The target is a SnoaL-like domain-containing protein from Nocardia.

Target sequence: MWDGDLALAEQIMAPEFTLRYAQPGADLYDDIHDPATFAAAIDKFRTERPGLRFSTQGQPVVEMTAARTGIVARPYGARVVDATGAVVRDISGTDILRFEDGRIVEVWSVSGGLAGRSFYA

Starting nanobody, numbered sequentially along the chain: QVQLQESGGGLVQAGGSLRLSCAASGSTSSINAYGWYRQAPGKEREFVAAIYSGGITEYADSVKGRFTISRDNAKNTVYLQMNSLKPEDTAVYYCAVAFNPRGIVDYWGQGTQVTVSS

Structure prediction before any mutation:
């Protein structure tokens, strides 16, 4: 679910899924339950953010209860970089992804919102 | 697809007040949050204030009690009322918009200079 992987994330979402965002103002996402609606939301985000860079941070926590079924917690970073290479914003967050048969069925996500900062600030 | 235009910056003496405005145009119907950030010369851009969908507001500790963020949904405009200004508030102030719940700024304004003289 990062810069180069946004289209891939769409391909691995279940036909019906639940998003649980715990950031300020996340209510606009409360009614998204299907890949087409989600893709429309993230496609606008992706196509309008040429300087956005996601990265993995730290070690993931993985608990698989069957092949391609389980829970992954993944800390991440997000950087906005201008044309000169200067970082304008640098924040961190964590996604927790529940998988069933290789597809994401539930996401818990948290960050600090607009006041957020990097884990490494 | 979104343009932000700040106005209301200028020169003011310490203890004075300014009101910044940021008019949003374009595809504004799904804006999750408006924010104000500021950047002084040689420093990193820093958070000042936010107003989120649903009306929740947030302030940096350095401005709490002195600055107020508000919005006019009919005009797609966000305001920053800055009272009791200090020389340390001198910076370029940037309006920001996020469509995402993560707090990642999607669009920035061009900035407006605020200069507070002692």

All structures and changes in binding described here were computed, not measured.

## Candidate 1

Two CDR3 mutations changed proline 101 to tyrosine and valine 105 to tyrosine. The proline had rested against target Tyr21, Ala26 and Tyr29, and the valine's backbone hydrogen-bonded to target Arg49. The candidate was predicted to bind far more weakly and could not be placed reliably. Either ring may have crowded the loop.

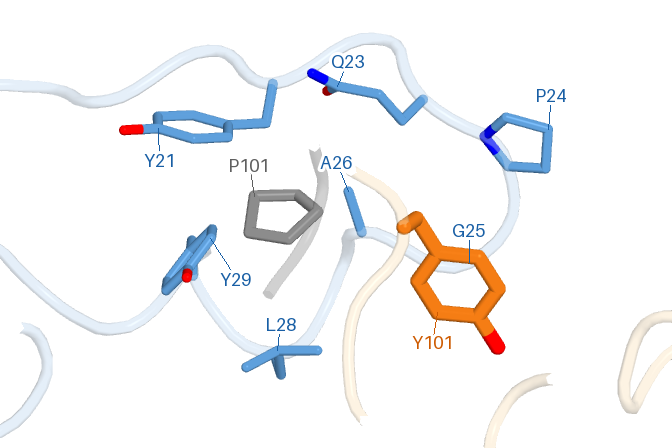
Proline 101 to tyrosine near target Tyr21, Ala26 and Tyr29, with the old side chain gray, the new one orange and target residues blue. Here and below, any dashes link polar atoms that lie close in one sampled model; the text follows the consensus of the predictions, so the two can differ.

## Candidate 2

Next came asparagine 100 to valine and tyrosine 107 to asparagine. Asn100 had touched target Phe45, while Tyr107 lay against target Glu48 and hydrogen-bonded to it. The predicted effect was strongly negative. With no dependable model of the complex, the cause remained unclear.

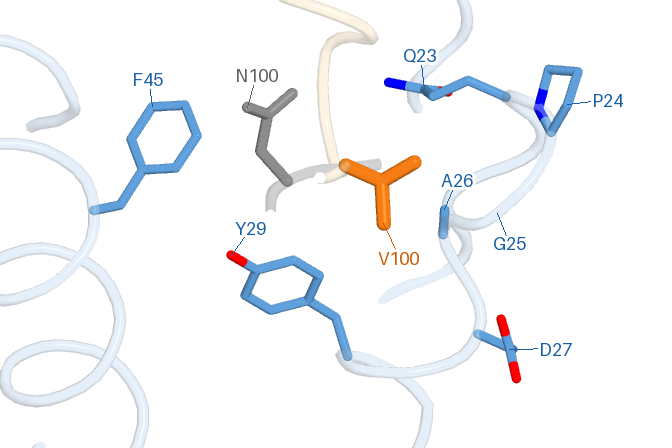
Asparagine 100 to valine near target Tyr29 and Phe45.

## Candidate 3

Asparagine 32 to glutamine altered a CDR1 residue hydrogen-bonded to the backbone of target Gly25. Arginine 102 to aspartate replaced a CDR3 residue that formed a salt bridge with target Asp95 and hydrogen bonds with target Tyr76, Ser109 and Ser111. Binding was predicted to be much worse, and no convincing pose emerged. A negative charge facing target Asp95 was a plausible cause.

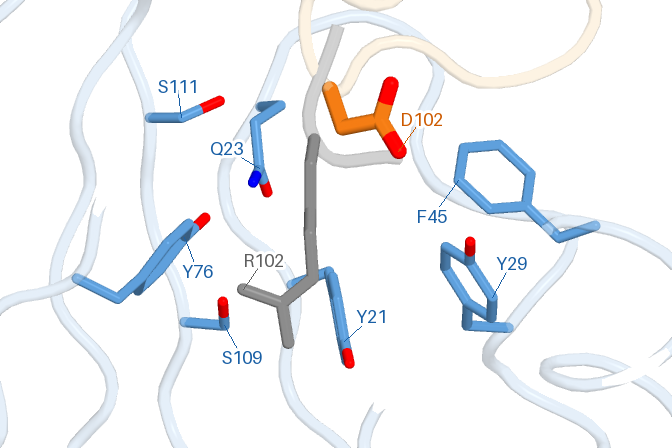
Arginine 102 to aspartate near target Tyr76, Ser109 and Ser111.

## Candidate 4

Serine 30 to glycine, in CDR1, accompanied serine 53 to asparagine, in CDR2. Ser30 had only grazed target Leu28, and Ser53 hydrogen-bonded to target Asp27. This candidate was predicted to bind more tightly and became the parent sequence. Asn53 traded the hydrogen bond for packing against target Leu28, Gly30 made only faint contacts, and binder Phe99 reached target Phe45. The loops may have settled better, though neither mutation could be credited alone.

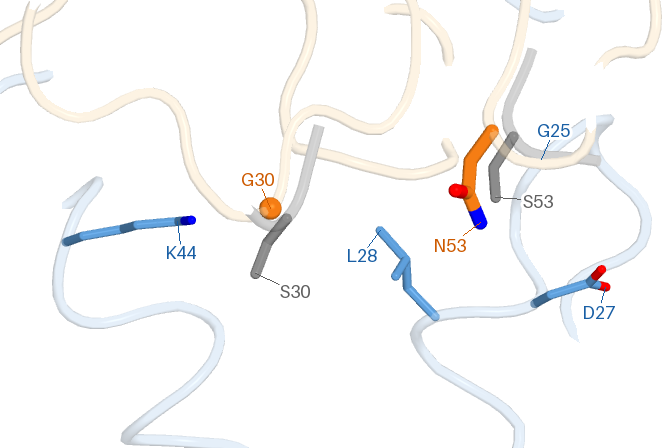
Serine 53 to asparagine and serine 30 to glycine near target Asp27, Leu28 and Lys44.

## Candidate 5

Alanine 50 to valine was paired with valine 105 to phenylalanine. Ala50, in CDR2, had sat against target Leu114, and Val105 brushed target Val80 and Leu114. The pair was predicted to be highly deleterious and gave no reliable pose. Both mutations added bulk near target Leu114, where room may have been limited.

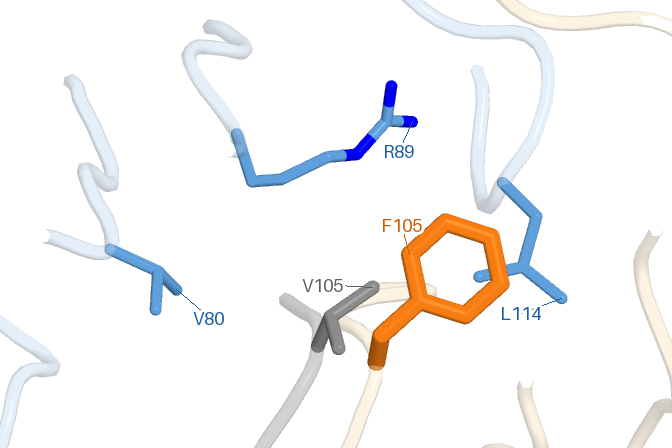
Valine 105 to phenylalanine near target Val80, Arg89 and Leu114.

## Candidate 6

The mutations were alanine 50 to leucine, again beside target Leu114, and glycine 103 to asparagine, at a CDR3 position lightly touching target Ile91, Gly113 and Leu114. Predicted binding was far weaker, and the nanobody's placement was uncertain. Together with candidate 5, this hinted that position 50 needed to stay small.

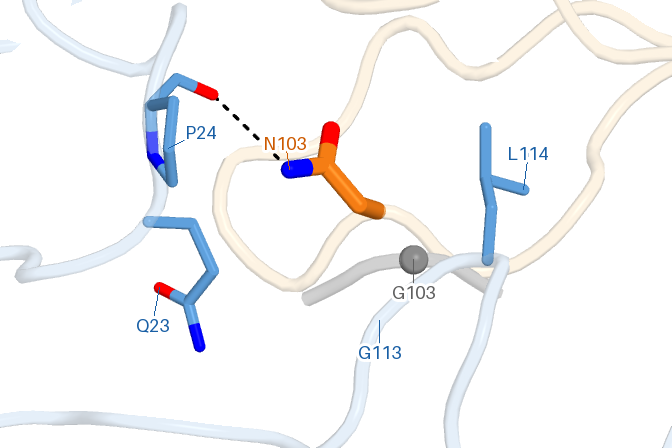
Glycine 103 to asparagine near target Gln23, Gly113 and Leu114.

## Candidate 7

Glycine 30 to arginine was combined with arginine 102 to phenylalanine. Gly30 had skimmed target Leu28 and Lys44, whereas Arg102 held its polar network around target Asp95 and lay against target Phe54 and Tyr76. The candidate was predicted to bind much worse. Arg30 found little to touch. Phe102 nestled among target Trp2, Phe45, Phe54 and Tyr76, but aromatic packing apparently could not replace the salt bridge and hydrogen bonds.

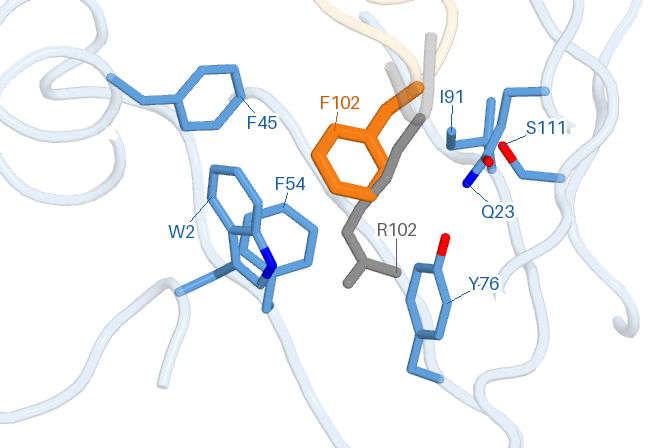
Arginine 102 to phenylalanine near target Trp2, Phe45, Phe54 and Tyr76.

## Candidate 8

Glycine 30 to serine restored the starting residue near target Leu28, while arginine 102 to tryptophan replaced the partner of target Asp95. The predicted effect was again strongly negative. Ser30 made no lasting contact. Trp102 packed widely, including against target Tyr21, Tyr29, Ile42 and Phe45, and hydrogen-bonded to target Tyr76. The missing positive charge probably mattered more, and binder Tyr37 also lost its packing against target Arg89 and Leu114.

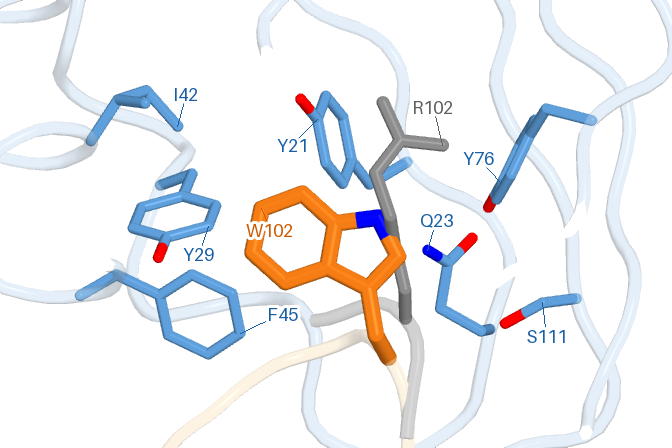
Arginine 102 to tryptophan near target Tyr21, Tyr29, Ile42, Phe45 and Tyr76.

## Candidate 9

Asparagine 53 to glycine removed the side chain resting on target Leu28, and arginine 102 to phenylalanine removed the one paired with target Asp95. Much weaker binding was predicted. Gly53 had no stable contact, while Phe102 touched target Trp2, Tyr21 and Phe45. As before, the ring likely left the pocket's polar groups without a partner.

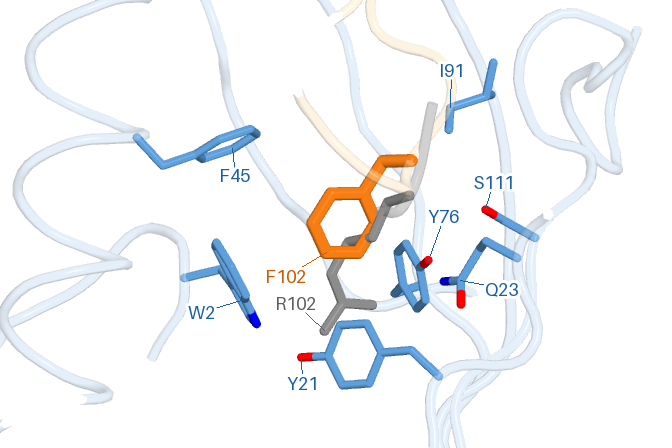
Arginine 102 to phenylalanine near target Trp2, Tyr21 and Phe45.

## Candidate 10

Asparagine 53 to valine came with proline 101 to alanine. The old residues had lain against target Leu28 and against target Tyr21, Ala26 and Tyr29, respectively. The combination was predicted to be markedly deleterious. Val53 touched target Gly25 instead, and Ala101 lost target Tyr21 but gained a backbone hydrogen bond to target Gln23. These modest changes hardly explained the drop; the proline's rigidity may have helped to shape CDR3.

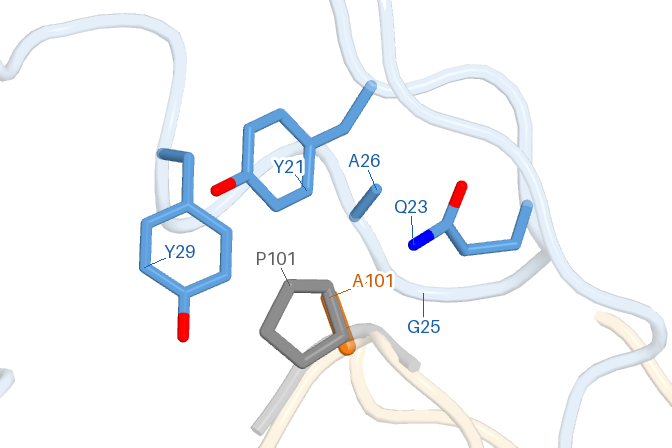
Proline 101 to alanine near target Tyr21, Gln23, Ala26 and Tyr29.

## Candidate 11

This candidate carried glycine 30 to leucine, near target Leu28 and Lys44, and tyrosine 107 to phenylalanine, which removed the hydroxyl bonded to target Glu48. The predicted effect was roughly neutral, and the parent sequence was kept. Leu30 reached target Ala41, while Phe107 just grazed target Phe45. Either new packing offset the lost hydrogen bond, or neither mattered much.

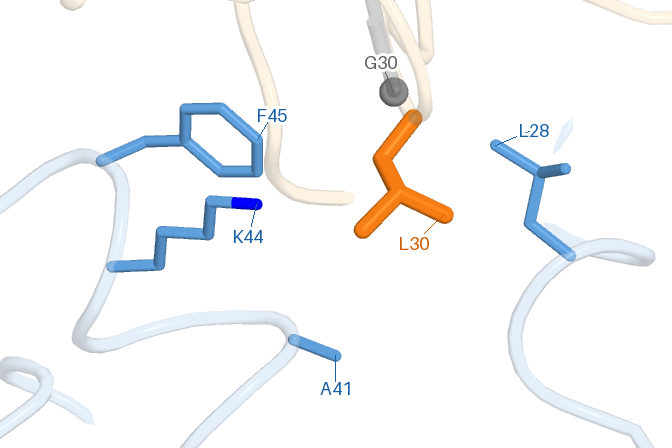
Glycine 30 to leucine near target Leu28, Ala41 and Lys44.

## Candidate 12

Asparagine 53 to glycine, at the contact with target Leu28, was joined by phenylalanine 99 to leucine, at a CDR3 position covering target Lys44 and Phe45. The nanobody was predicted to bind more weakly. Gly53 again had no steady partner. Leu99 kept target Phe45 and added a backbone hydrogen bond to target Tyr29, but lost target Lys44. Both smaller residues probably gave up useful packing.

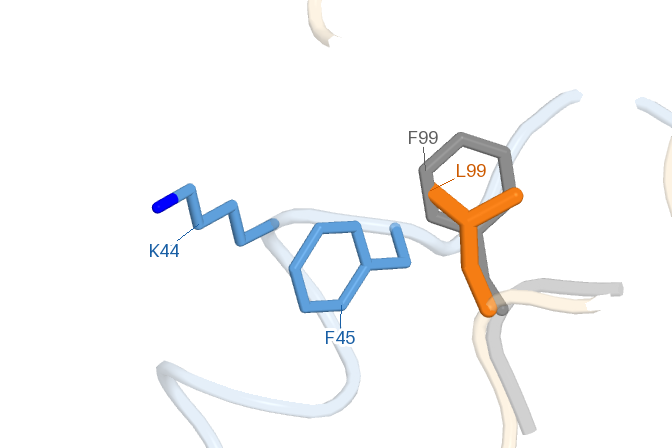
Phenylalanine 99 to leucine near target Lys44 and Phe45.

## Candidate 13

Glycine 103 to methionine and tyrosine 107 to lysine both altered CDR3. Gly103 had made slight contact with target Ile91, Gly113 and Leu114, and Tyr107 hydrogen-bonded to target Glu48. Predicted to bind better, this candidate became the parent sequence. Met103 lay along target Gln23, Gly25 and Ala26, with a backbone-to-backbone hydrogen bond to target Leu114, and Lys107 formed a salt bridge with target Glu48. Filling spare space and complementing a charge could each have helped.

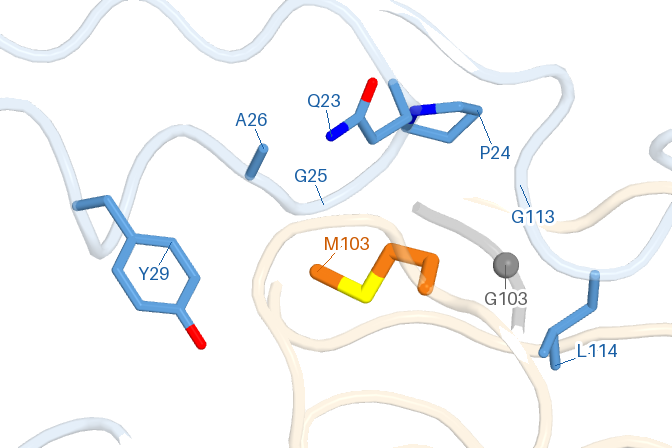
Glycine 103 to methionine near target Gln23, Gly25, Ala26 and Leu114.

## Candidate 14

Asparagine 53 to isoleucine and valine 105 to tyrosine replaced residues touching target Leu28 and Val80, respectively. Binding was predicted to be far worse, with no trustworthy pose. Every aromatic tried at position 105 had now accompanied this result, suggesting too little room for a ring.

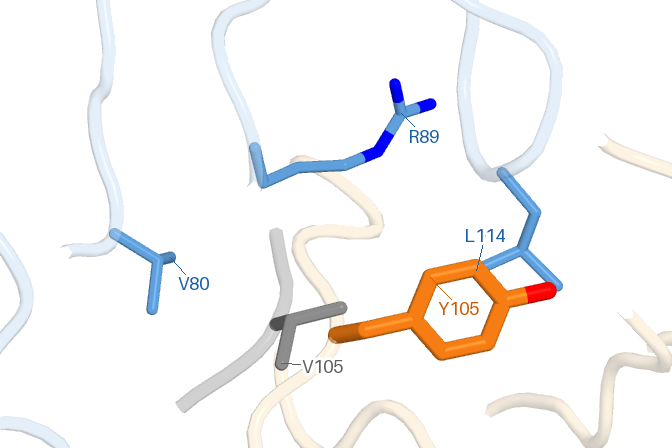
Valine 105 to tyrosine near target Val80, Arg89 and Leu114.

## Candidate 15

Glutamate 58 to glutamine changed a CDR2 residue at the fringe of target Ala115. Arginine 102 to phenylalanine changed one that contacted target Trp2, Tyr76, Asp95 and Ser111. The predicted effect was severely negative. Gln58 remained peripheral, while Phe102 sat among the target's aromatic rings and kept the backbone hydrogen bond to target Ser111. With so mild a change at position 58, losing the arginine was the likelier cause.

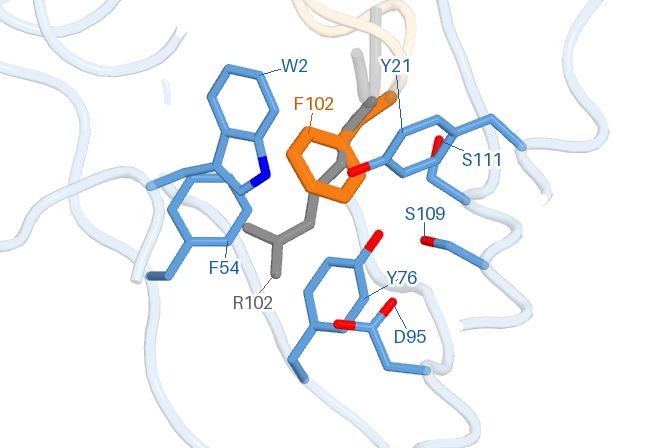
Arginine 102 to phenylalanine near target Trp2, Tyr76, Asp95 and Ser111.

## Candidate 16

Arginine 102 to phenylalanine, facing target Asp95, was paired with methionine 103 to glycine, which removed the side chain lying along target Gln23, Gly25 and Ala26. The candidate was predicted to bind much more weakly. The nanobody shifted, Phe102 made only packing contacts, and the Gly103 backbone bonded to target Arg89 instead of Leu114. Losing both the salt bridge and the methionine probably unseated the loop.

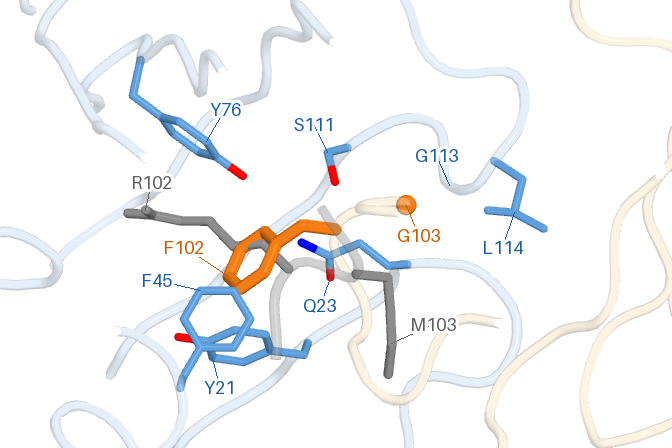
Arginine 102 to phenylalanine and methionine 103 to glycine near target Gln23, Tyr76, Ser111 and Leu114.

## What the predictions favor

Candidate 13 was the best overall, with a confidently modelled interface and far tighter predicted binding than the starting nanobody. It carried serine 30 to glycine, serine 53 to asparagine, glycine 103 to methionine and tyrosine 107 to lysine.

Final sequence: QVQLQESGGGLVQAGGSLRLSCAASGSTSGINAYGWYRQAPGKEREFVAAIYNGGITEYADSVKGRFTISRDNAKNTVYLQMNSLKPEDTAVYYCAVAFNPRMIVDKWGQGTQVTVSS

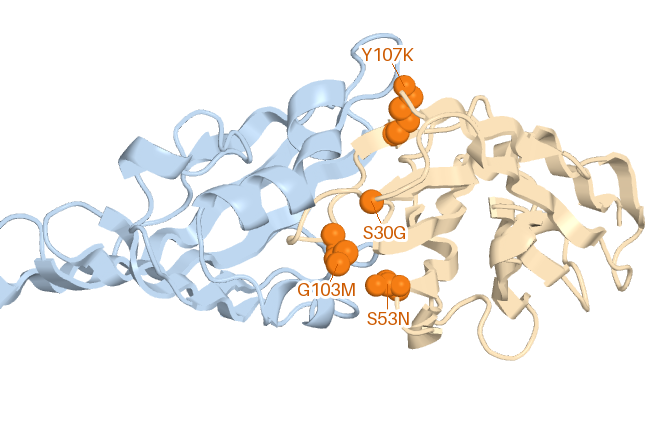
The final complex, with the target pale blue, the binder pale orange and side chains that differ from the start as orange spheres.

Mutations always came in pairs, so preferences at single positions are inferences. Above all, the predictions favor arginine at binder position 102, whose long side chain reaches through an aromatic pocket to target Asp95. Around it, they favor proline at 101 against target Tyr21 and Tyr29, phenylalanine at 99 against target Lys44, flexible methionine at 103 along target Gln23, Gly25 and Ala26, and positive lysine at 107 opposite target Glu48. In CDR2, they favor asparagine at 53 beside target Leu28, while position 30 in CDR1 appears to accept glycine or leucine.

Nonpolar contacts that were never varied also carry the modelled interface: binder Ile104 against target Leu52, Phe54 and Ile91, binder Tyr37, Phe47 and Tyr52 around target Leu114, and binder Trp108 against target Val88 and Arg89. The predictions argue against an acidic or aromatic residue at 102, replacing the proline at 101, a ring at 105, and added bulk at 50.